# Review of a minibinder for the PKS16 carrier domain

The starting design was a 93-residue helical minibinder that sat with its second and third helices against the carrier domain of the non-reducing polyketide synthase PKS16 from Cladonia grayi. All structures and outcomes here were predicted by a structural model and, though plausible, have not been checked by experiment.

Target sequence: PEEPDVVNVLMSIIAREVGIQESEIQLSTPFAEIGVDSLLTISILDALKTEIGMNLSANFFHDHPTFADVQKALGAAP

Starting design: SEARERLRRRLAEVREEARASLREAVEAARSREELAEVRKEQQRQRKPIAELLGELGEEALPEVIRYLREGNRVLQERLREIEREEAARRGEQ

Predicted complex (target, then binder):
Amino acid sequence: PEEPDVVNVLMSIIAREVGIQESEIQLSTPFAEIGVDSLLTISILDALKTEIGMNLSANFFHDHPTFADVQKALGAAP
Amino acid sequence: SEARERLRRRLAEVREEARASLREAVEAARSREELAEVRKEQQRQRKPIAELLGELGEEALPEVIRYLREGNRVLQERLREIEREEAARRGEQ
């Protein structure tokens, strides 16, 4: 039981807020290397809350620094 | 207060300077590589905005988010133009 739609939506939102294409996101690339800093984290969290009702902690991208880490965190949910 | 009003004006000034710099750099970029350098410079220019957001707090969030989104839209539009130009040149060979 996987939820790839949530991960795909998150990838789309992150790419949009960062200003890159989804094809530029590699699973192992740290968010910091693609330009996610404290400002973009705020923008991404705002977009997730507003558009899909997802409330992630301000530390989420620190705790899960790559897209692969995010996939494990979200895909492991029961 | 007067101190907060000065901070608001400073944020507007820094934001407008960064926006103008971005427009000039985007118009000058001719390739994906040059545009990638513009994106890196834009990321560096975000530091003074982040400092002012920290001082103003939540009241400045809508303005800062709008600034970020406008900048990303400008970059993405230019990238699409460059990609179309490069594809056209390759397709003619």
């Amino acid at each position: 039981p996987e939820e790839p739609d949530v991960v795909n939506v998150l990838m789309s939102i992150i790419a949009r807020e960062v200003g890159i294409q989804e094809s530029e996101i590699q699973l192992s690339t740290p968010f910091a290397e693609i330009g996610v800093d404290s400002l973009l984290t705020i923008s991404i969290l705002d977009a997730l809350k507003t558009e899909i009702g997802m409330n992630l902690s301000a530390n989420f991208f620190h705790d899960h620094p790559t897209f692969a880490d995010v996939q494990k965190a979200l895909g492991a949910a029961p | 207060s007067e101190a907060r009003e000065r901070l608001r004006r400073r944020l507007a000034e820094v934001r407008e300077e960064a926006r103008a710099s971005l427009r000039e750099a985007v118009e000058a970029a001719r390739s994906r590589e040059e545009l990638a350098e513009v994106r890196k410079e834009q990321q560096r220019q975000r530091k003074p905005i982040a400092e002012l957001l920290g001082e103003l707090g939540e009241e400045a969030l809508p303005e800062v988010i709008r600034y970020l989104r406008e900048g990303n839209r400008v970059l993405q539009e230019r990238l699409r133009e460059i990609e179309r130009e490069e594809a056209a040149r390759r397709g003619e060979q």

Binder residues Ile49, Ala50, Val64 and Leu68 gathered around target Leu39, with binder Leu61 against target Ile42. Binder Arg46 formed a salt bridge with target Asp37, and binder Arg69 did so with target Glu17 and Asp46. Binder Arg39, Asn72, Gln76 and Leu79 lay along the target loop running from Gly19 to Gln21. Every replacement below was made in the binder and compared with the working design, meaning the best one up to that point.

Design 1. Arg39→His/Gln76→Thr was predicted to impair binding. Arg39 on helix 2 had hydrogen-bonded to the backbone of target Gly19 and rested on target Ile20, while Gln76 on helix 3 had touched Gly19. The variant could not be placed reliably on the target. Both new side chains are shorter and may have fallen short of the loop, but their effects could not be separated.

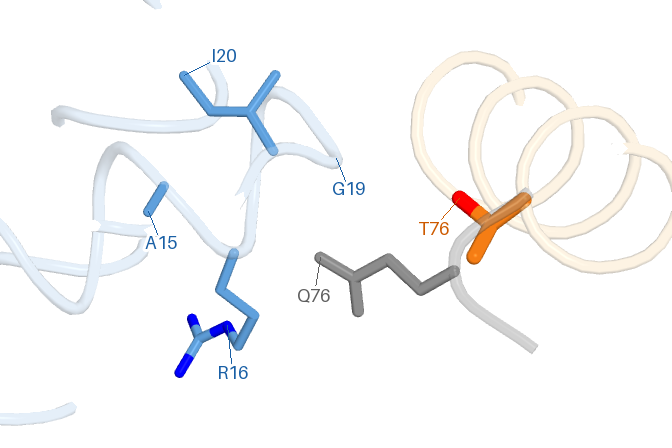
Gln76→Thr, with the old side chain in gray, the new one in orange, and target Ala15, Arg16, Gly19 and Ile20 in blue. These views use one predicted model apiece and draw its polar contacts as dashes; only those that persist from model to model count as bonds in the text.

Design 2. With Arg69→Ser, predicted affinity fell. This helix 3 arginine had bridged target Glu17 and Asp46, and without it no dependable binding arrangement emerged. A short, neutral serine cannot form those salt bridges, which probably outweighed any relief from the like charge of nearby target Arg16.

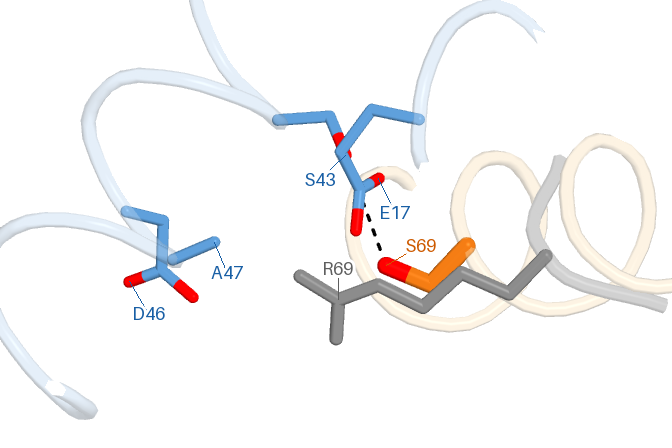
Arg69→Ser beside target Glu17, Ser43, Asp46 and Ala47.

Design 3. Ala3→Glu/Val74→Glu left predicted binding about the same, so the starting design remained the working design. Neither position, on helices 1 and 3 respectively, made steady contact with the target before or after. Binder Arg69 lost its packing against target Glu17, at no apparent cost.

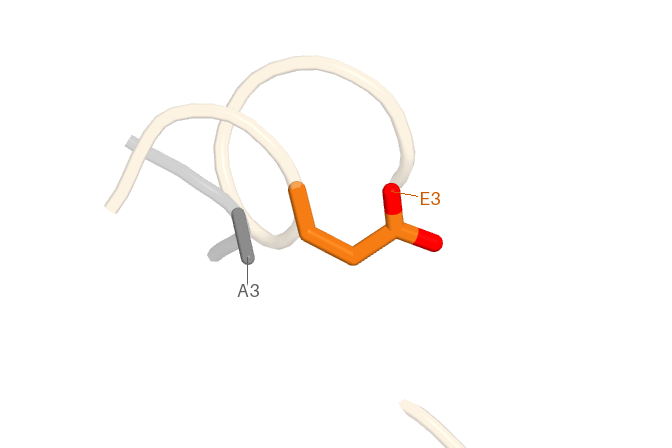
Ala3→Glu, with no target residue near enough to be drawn.

Design 4. Tyr67→His/Leu79→Phe was a better predicted binder and became the working design. Both sites are on helix 3. Position 67 had no steady target contact with either side chain, while Phe79 lay against target Gln21 as leucine had, perhaps offering it a broader surface. Binder Arg69 also gained a hydrogen bond to the backbone of target Ser43. Neither replacement was tested alone, so the credit belonged to the pair.

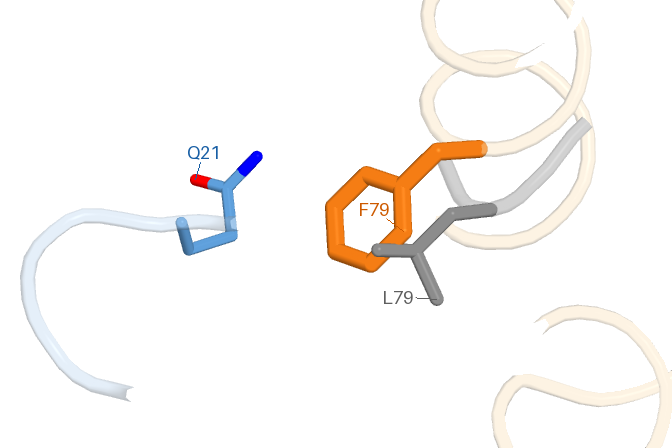
Leu79→Phe next to target Gln21.

Design 5. The predicted effect of Leu75→Ile was neutral, and it was not kept. Neither side chain at this helix 3 site engaged the target consistently, so exchanging one hydrophobic shape for another presumably mattered little.

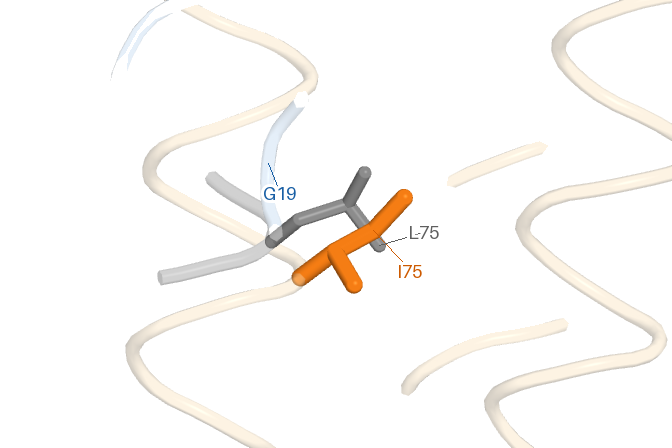
Leu75→Ile, shown with target Gly19.

Design 6. Ala50→Ser/Gln76→Met underperformed in silico. Ser50 on helix 2 still met target Leu39, but brought a hydroxyl into nonpolar surroundings. Met76 settled against target Gly19, whereas glutamine had only grazed that residue and its neighbours in the working design. Burying the hydroxyl or losing the glutamine's polar amide could each have been responsible.

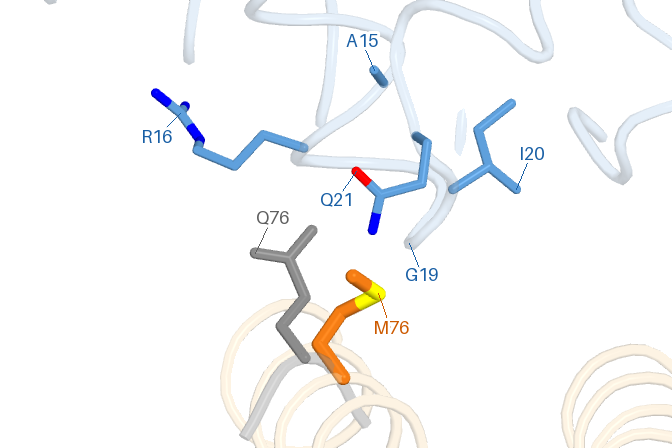
Gln76→Met with target Ala15, Arg16, Gly19, Ile20 and Gln21.

Design 7. Predicted affinity fell sharply with Leu53→Tyr/Leu68→Ser. Leu68 on helix 3 had pressed against target Leu39, and Leu53 on helix 2 had just brushed target Leu39 and Ile42. The model found no convincing placement for the variant. Serine probably removed part of the hydrophobic wall around Leu39, and the bulky tyrosine may have added to the damage.

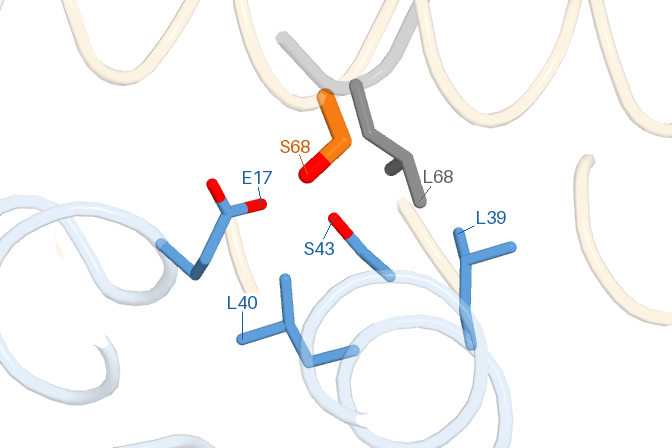
Leu68→Ser facing target Glu17, Leu39, Leu40 and Ser43.

Design 8. Arg39→Ile/Gln76→Thr was a far poorer predicted binder. Its position on the target was uncertain, leaving no new contacts to read. An isoleucine side chain cannot supply arginine's hydrogen bond to the backbone of target Gly19. As in design 1, this suggested a role for Arg39, but both designs also carried Thr76, which could share the blame.

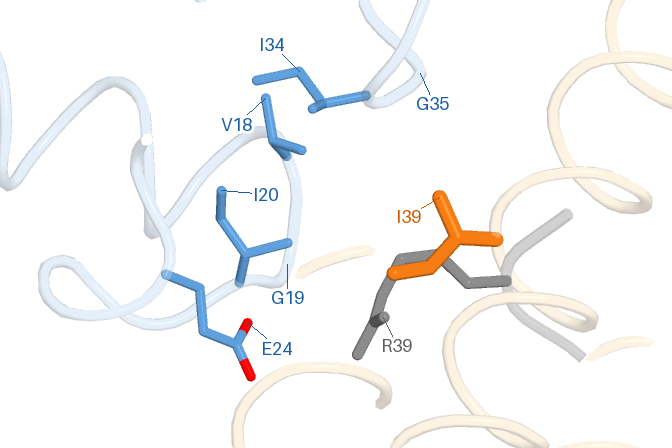
Arg39→Ile among target Val18, Gly19, Ile20, Glu24, Ile34 and Gly35.

Design 9. Val74→Arg/Arg80→Thr was predicted to improve binding, and both helix 3 replacements joined the working design. Arg80 had made no lasting contact, whereas Thr80 hydrogen-bonded to target Gln21. Binder Gln76 also came to rest against target Arg16. Arg74, like the valine before it, stayed out of steady contact. The new hydrogen bond was a plausible cause, although no variant isolated it.

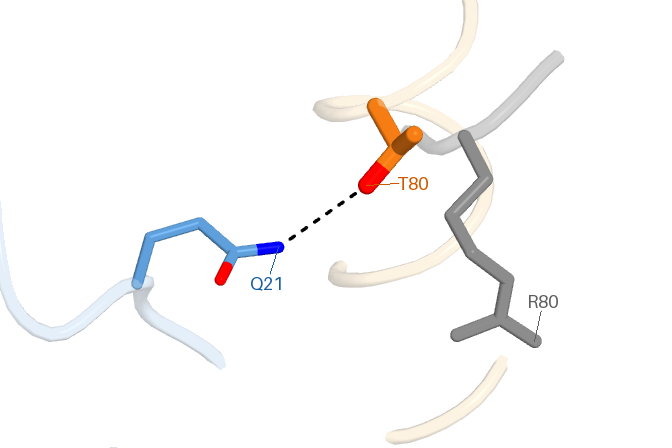
Arg80→Thr alongside target Gln21.

Design 10. For Ala50→Val/Val64→Phe, the predicted effect was negative. Both larger side chains, on helices 2 and 3, still touched target Leu39, but their neighbours' contacts shifted. Binder Ile49 lost Leu39 as binder Leu53 gained it, and binder Ile65 exchanged target Asp46 for Ser43. The added bulk may have overfilled the pocket and changed how the helices were seated.

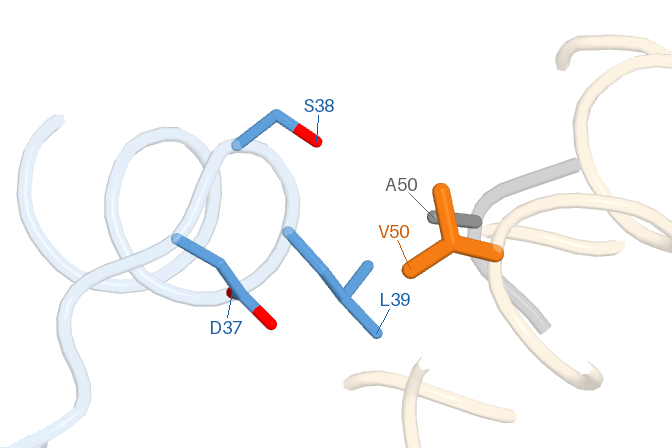
Ala50→Val near target Asp37, Ser38 and Leu39.

Design 11. Arg69→Phe was predicted to impair binding severely. Arginine had supplied salt bridges to target Glu17 and Asp46 and a hydrogen bond to the backbone of target Ser43. No reliable complex was obtained with phenylalanine, whose uncharged ring can form none of these and probably suited the acidic patch poorly.

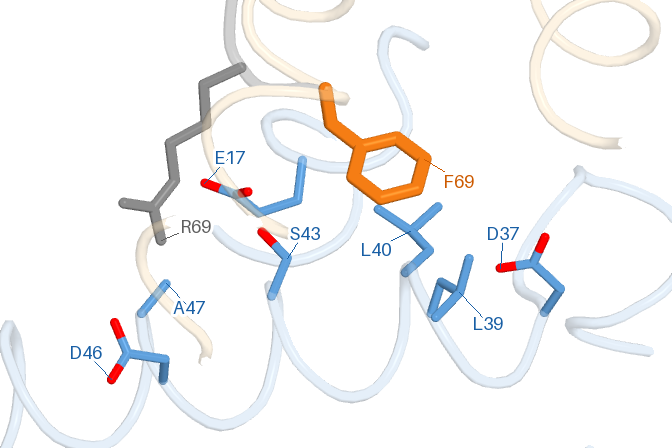
Arg69→Phe with nearby target residues, including Glu17, Ser43 and Asp46.

Design 12. Leu61→Ile/Arg69→Lys underperformed by a wide margin in silico. Lysine kept the salt bridge to target Asp46 and still lay against target Glu17, but lost the Glu17 salt bridge and the hydrogen bond to target Ser43. Its single amino group apparently could not span the partners reached by arginine's broad guanidinium. On the same helix, Ile61 only skimmed target Ile42, where leucine had packed, and this may also have contributed.

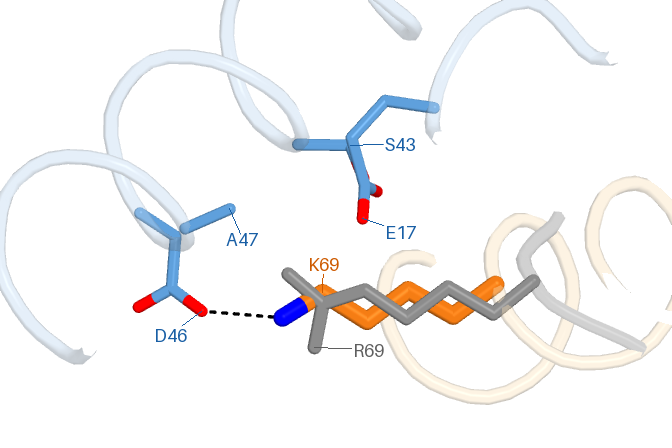
Arg69→Lys opposite target Glu17, Ser43, Asp46 and Ala47.

Design 13. Leu53→Tyr on its own gave a poorer predicted binder. Tyrosine leaned on target Leu39 and Ile42, which leucine had scarcely reached, but binder Gln76 lost its contact with target Arg16. The large ring may have gained local contact at the expense of the fit elsewhere. The milder loss than in design 7 suggested that Ser68 had done harm there, although the working design had since changed.

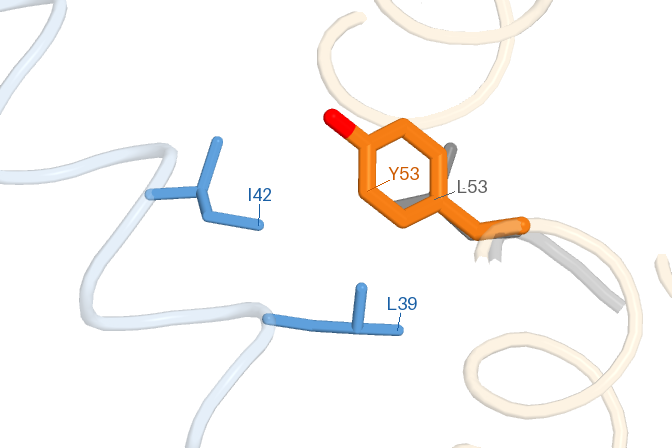
Leu53→Tyr beside target Leu39 and Ile42.

Design 14. Ile49→Glu/Leu68→Glu had a strongly negative predicted effect. Ile49 on helix 2 had covered target Leu39, and Leu68 both Leu39 and Leu40. The variant had no well-defined position on the target. Burying carboxylates against leucines strips away their water without offering a partner charge, which likely explained the loss.

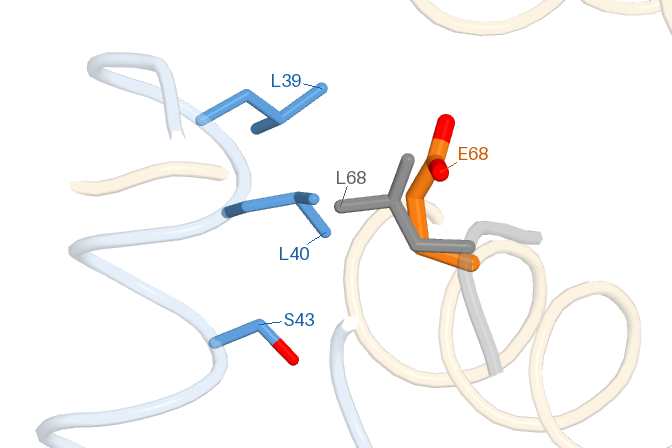
Leu68→Glu with target Leu39, Leu40 and Ser43.

Design 15. With Leu53→Val, predicted affinity rose, and the replacement was carried forward. Valine packed against target Leu39, where leucine had made only glancing contact. Since tyrosine also reached Leu39 yet fared worse, the advantage seemed to lie in a compact side chain that fitted the pocket's edge without disturbing other contacts.

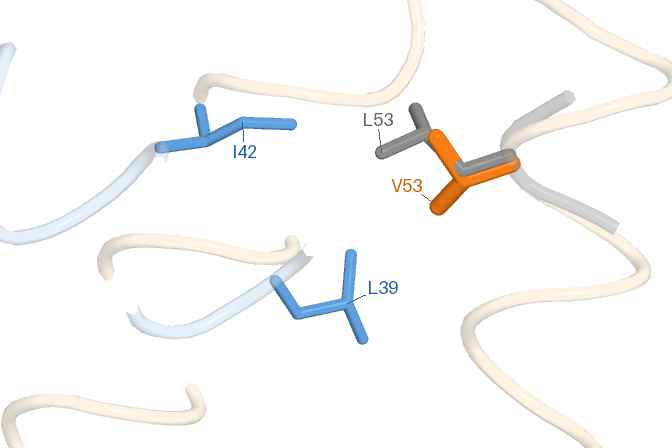
Leu53→Val next to target Leu39 and Ile42.

Design 16. Lys47→Arg performed about as well as the working design in silico and was not adopted. The replacement preserved the positive charge at a helix 2 site where neither residue held a steady contact with the target.

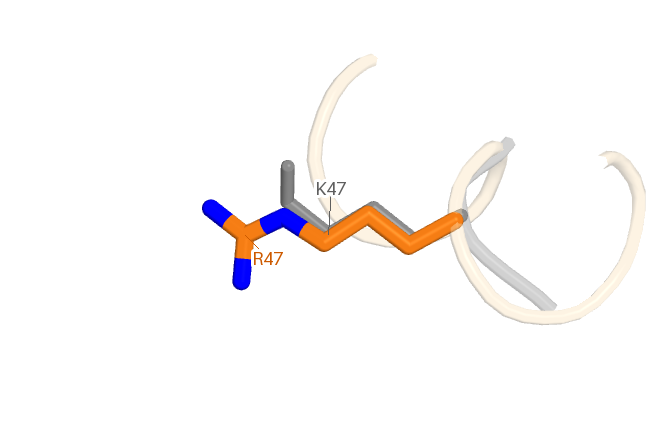
Lys47→Arg, with no target residue close enough to appear.

The best design overall was design 15, a far better predicted binder than the start, with a confidently modelled interface. It carried Leu53→Val/Tyr67→His/Val74→Arg/Leu79→Phe/Arg80→Thr.

Final design: SEARERLRRRLAEVREEARASLREAVEAARSREELAEVRKEQQRQRKPIAELVGELGEEALPEVIRHLREGNRRLQERFTEIEREEAARRGEQ

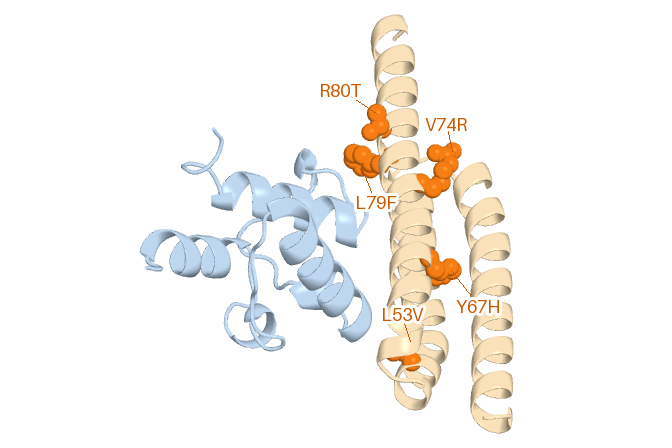
The final complex, with the target in pale blue, the binder in pale orange, and the side chains that differ from the start as orange spheres.

For this target, the predictions favored a snug hydrophobic pocket around target Leu39, formed by binder Ile49, Ala50, Val53, Val64 and Leu68, with binder Leu61 covering target Ile42. Position 53 did best with compact valine. They also favored arginine at binder position 69, where it reached target Glu17, Asp46 and the Ser43 backbone together. Binder Arg46, paired with target Asp37, and binder Asn72, hydrogen-bonded to the target Glu17 backbone, were part of the final interface but were never varied.

Along the target's Gly19 to Gln21 loop, the preferred binder offered hydrogen-bonding side chains at Arg39, Gln76 and Thr80 and an aromatic face at Phe79, though all of that evidence came from paired replacements. The predictions argued against polar, charged or bulky additions to the pocket, against giving up Arg69 even in a design that kept its charge, and against shortening Arg39 and Gln76 together. Designs that changed only positions remaining out of contact brought no predicted gain.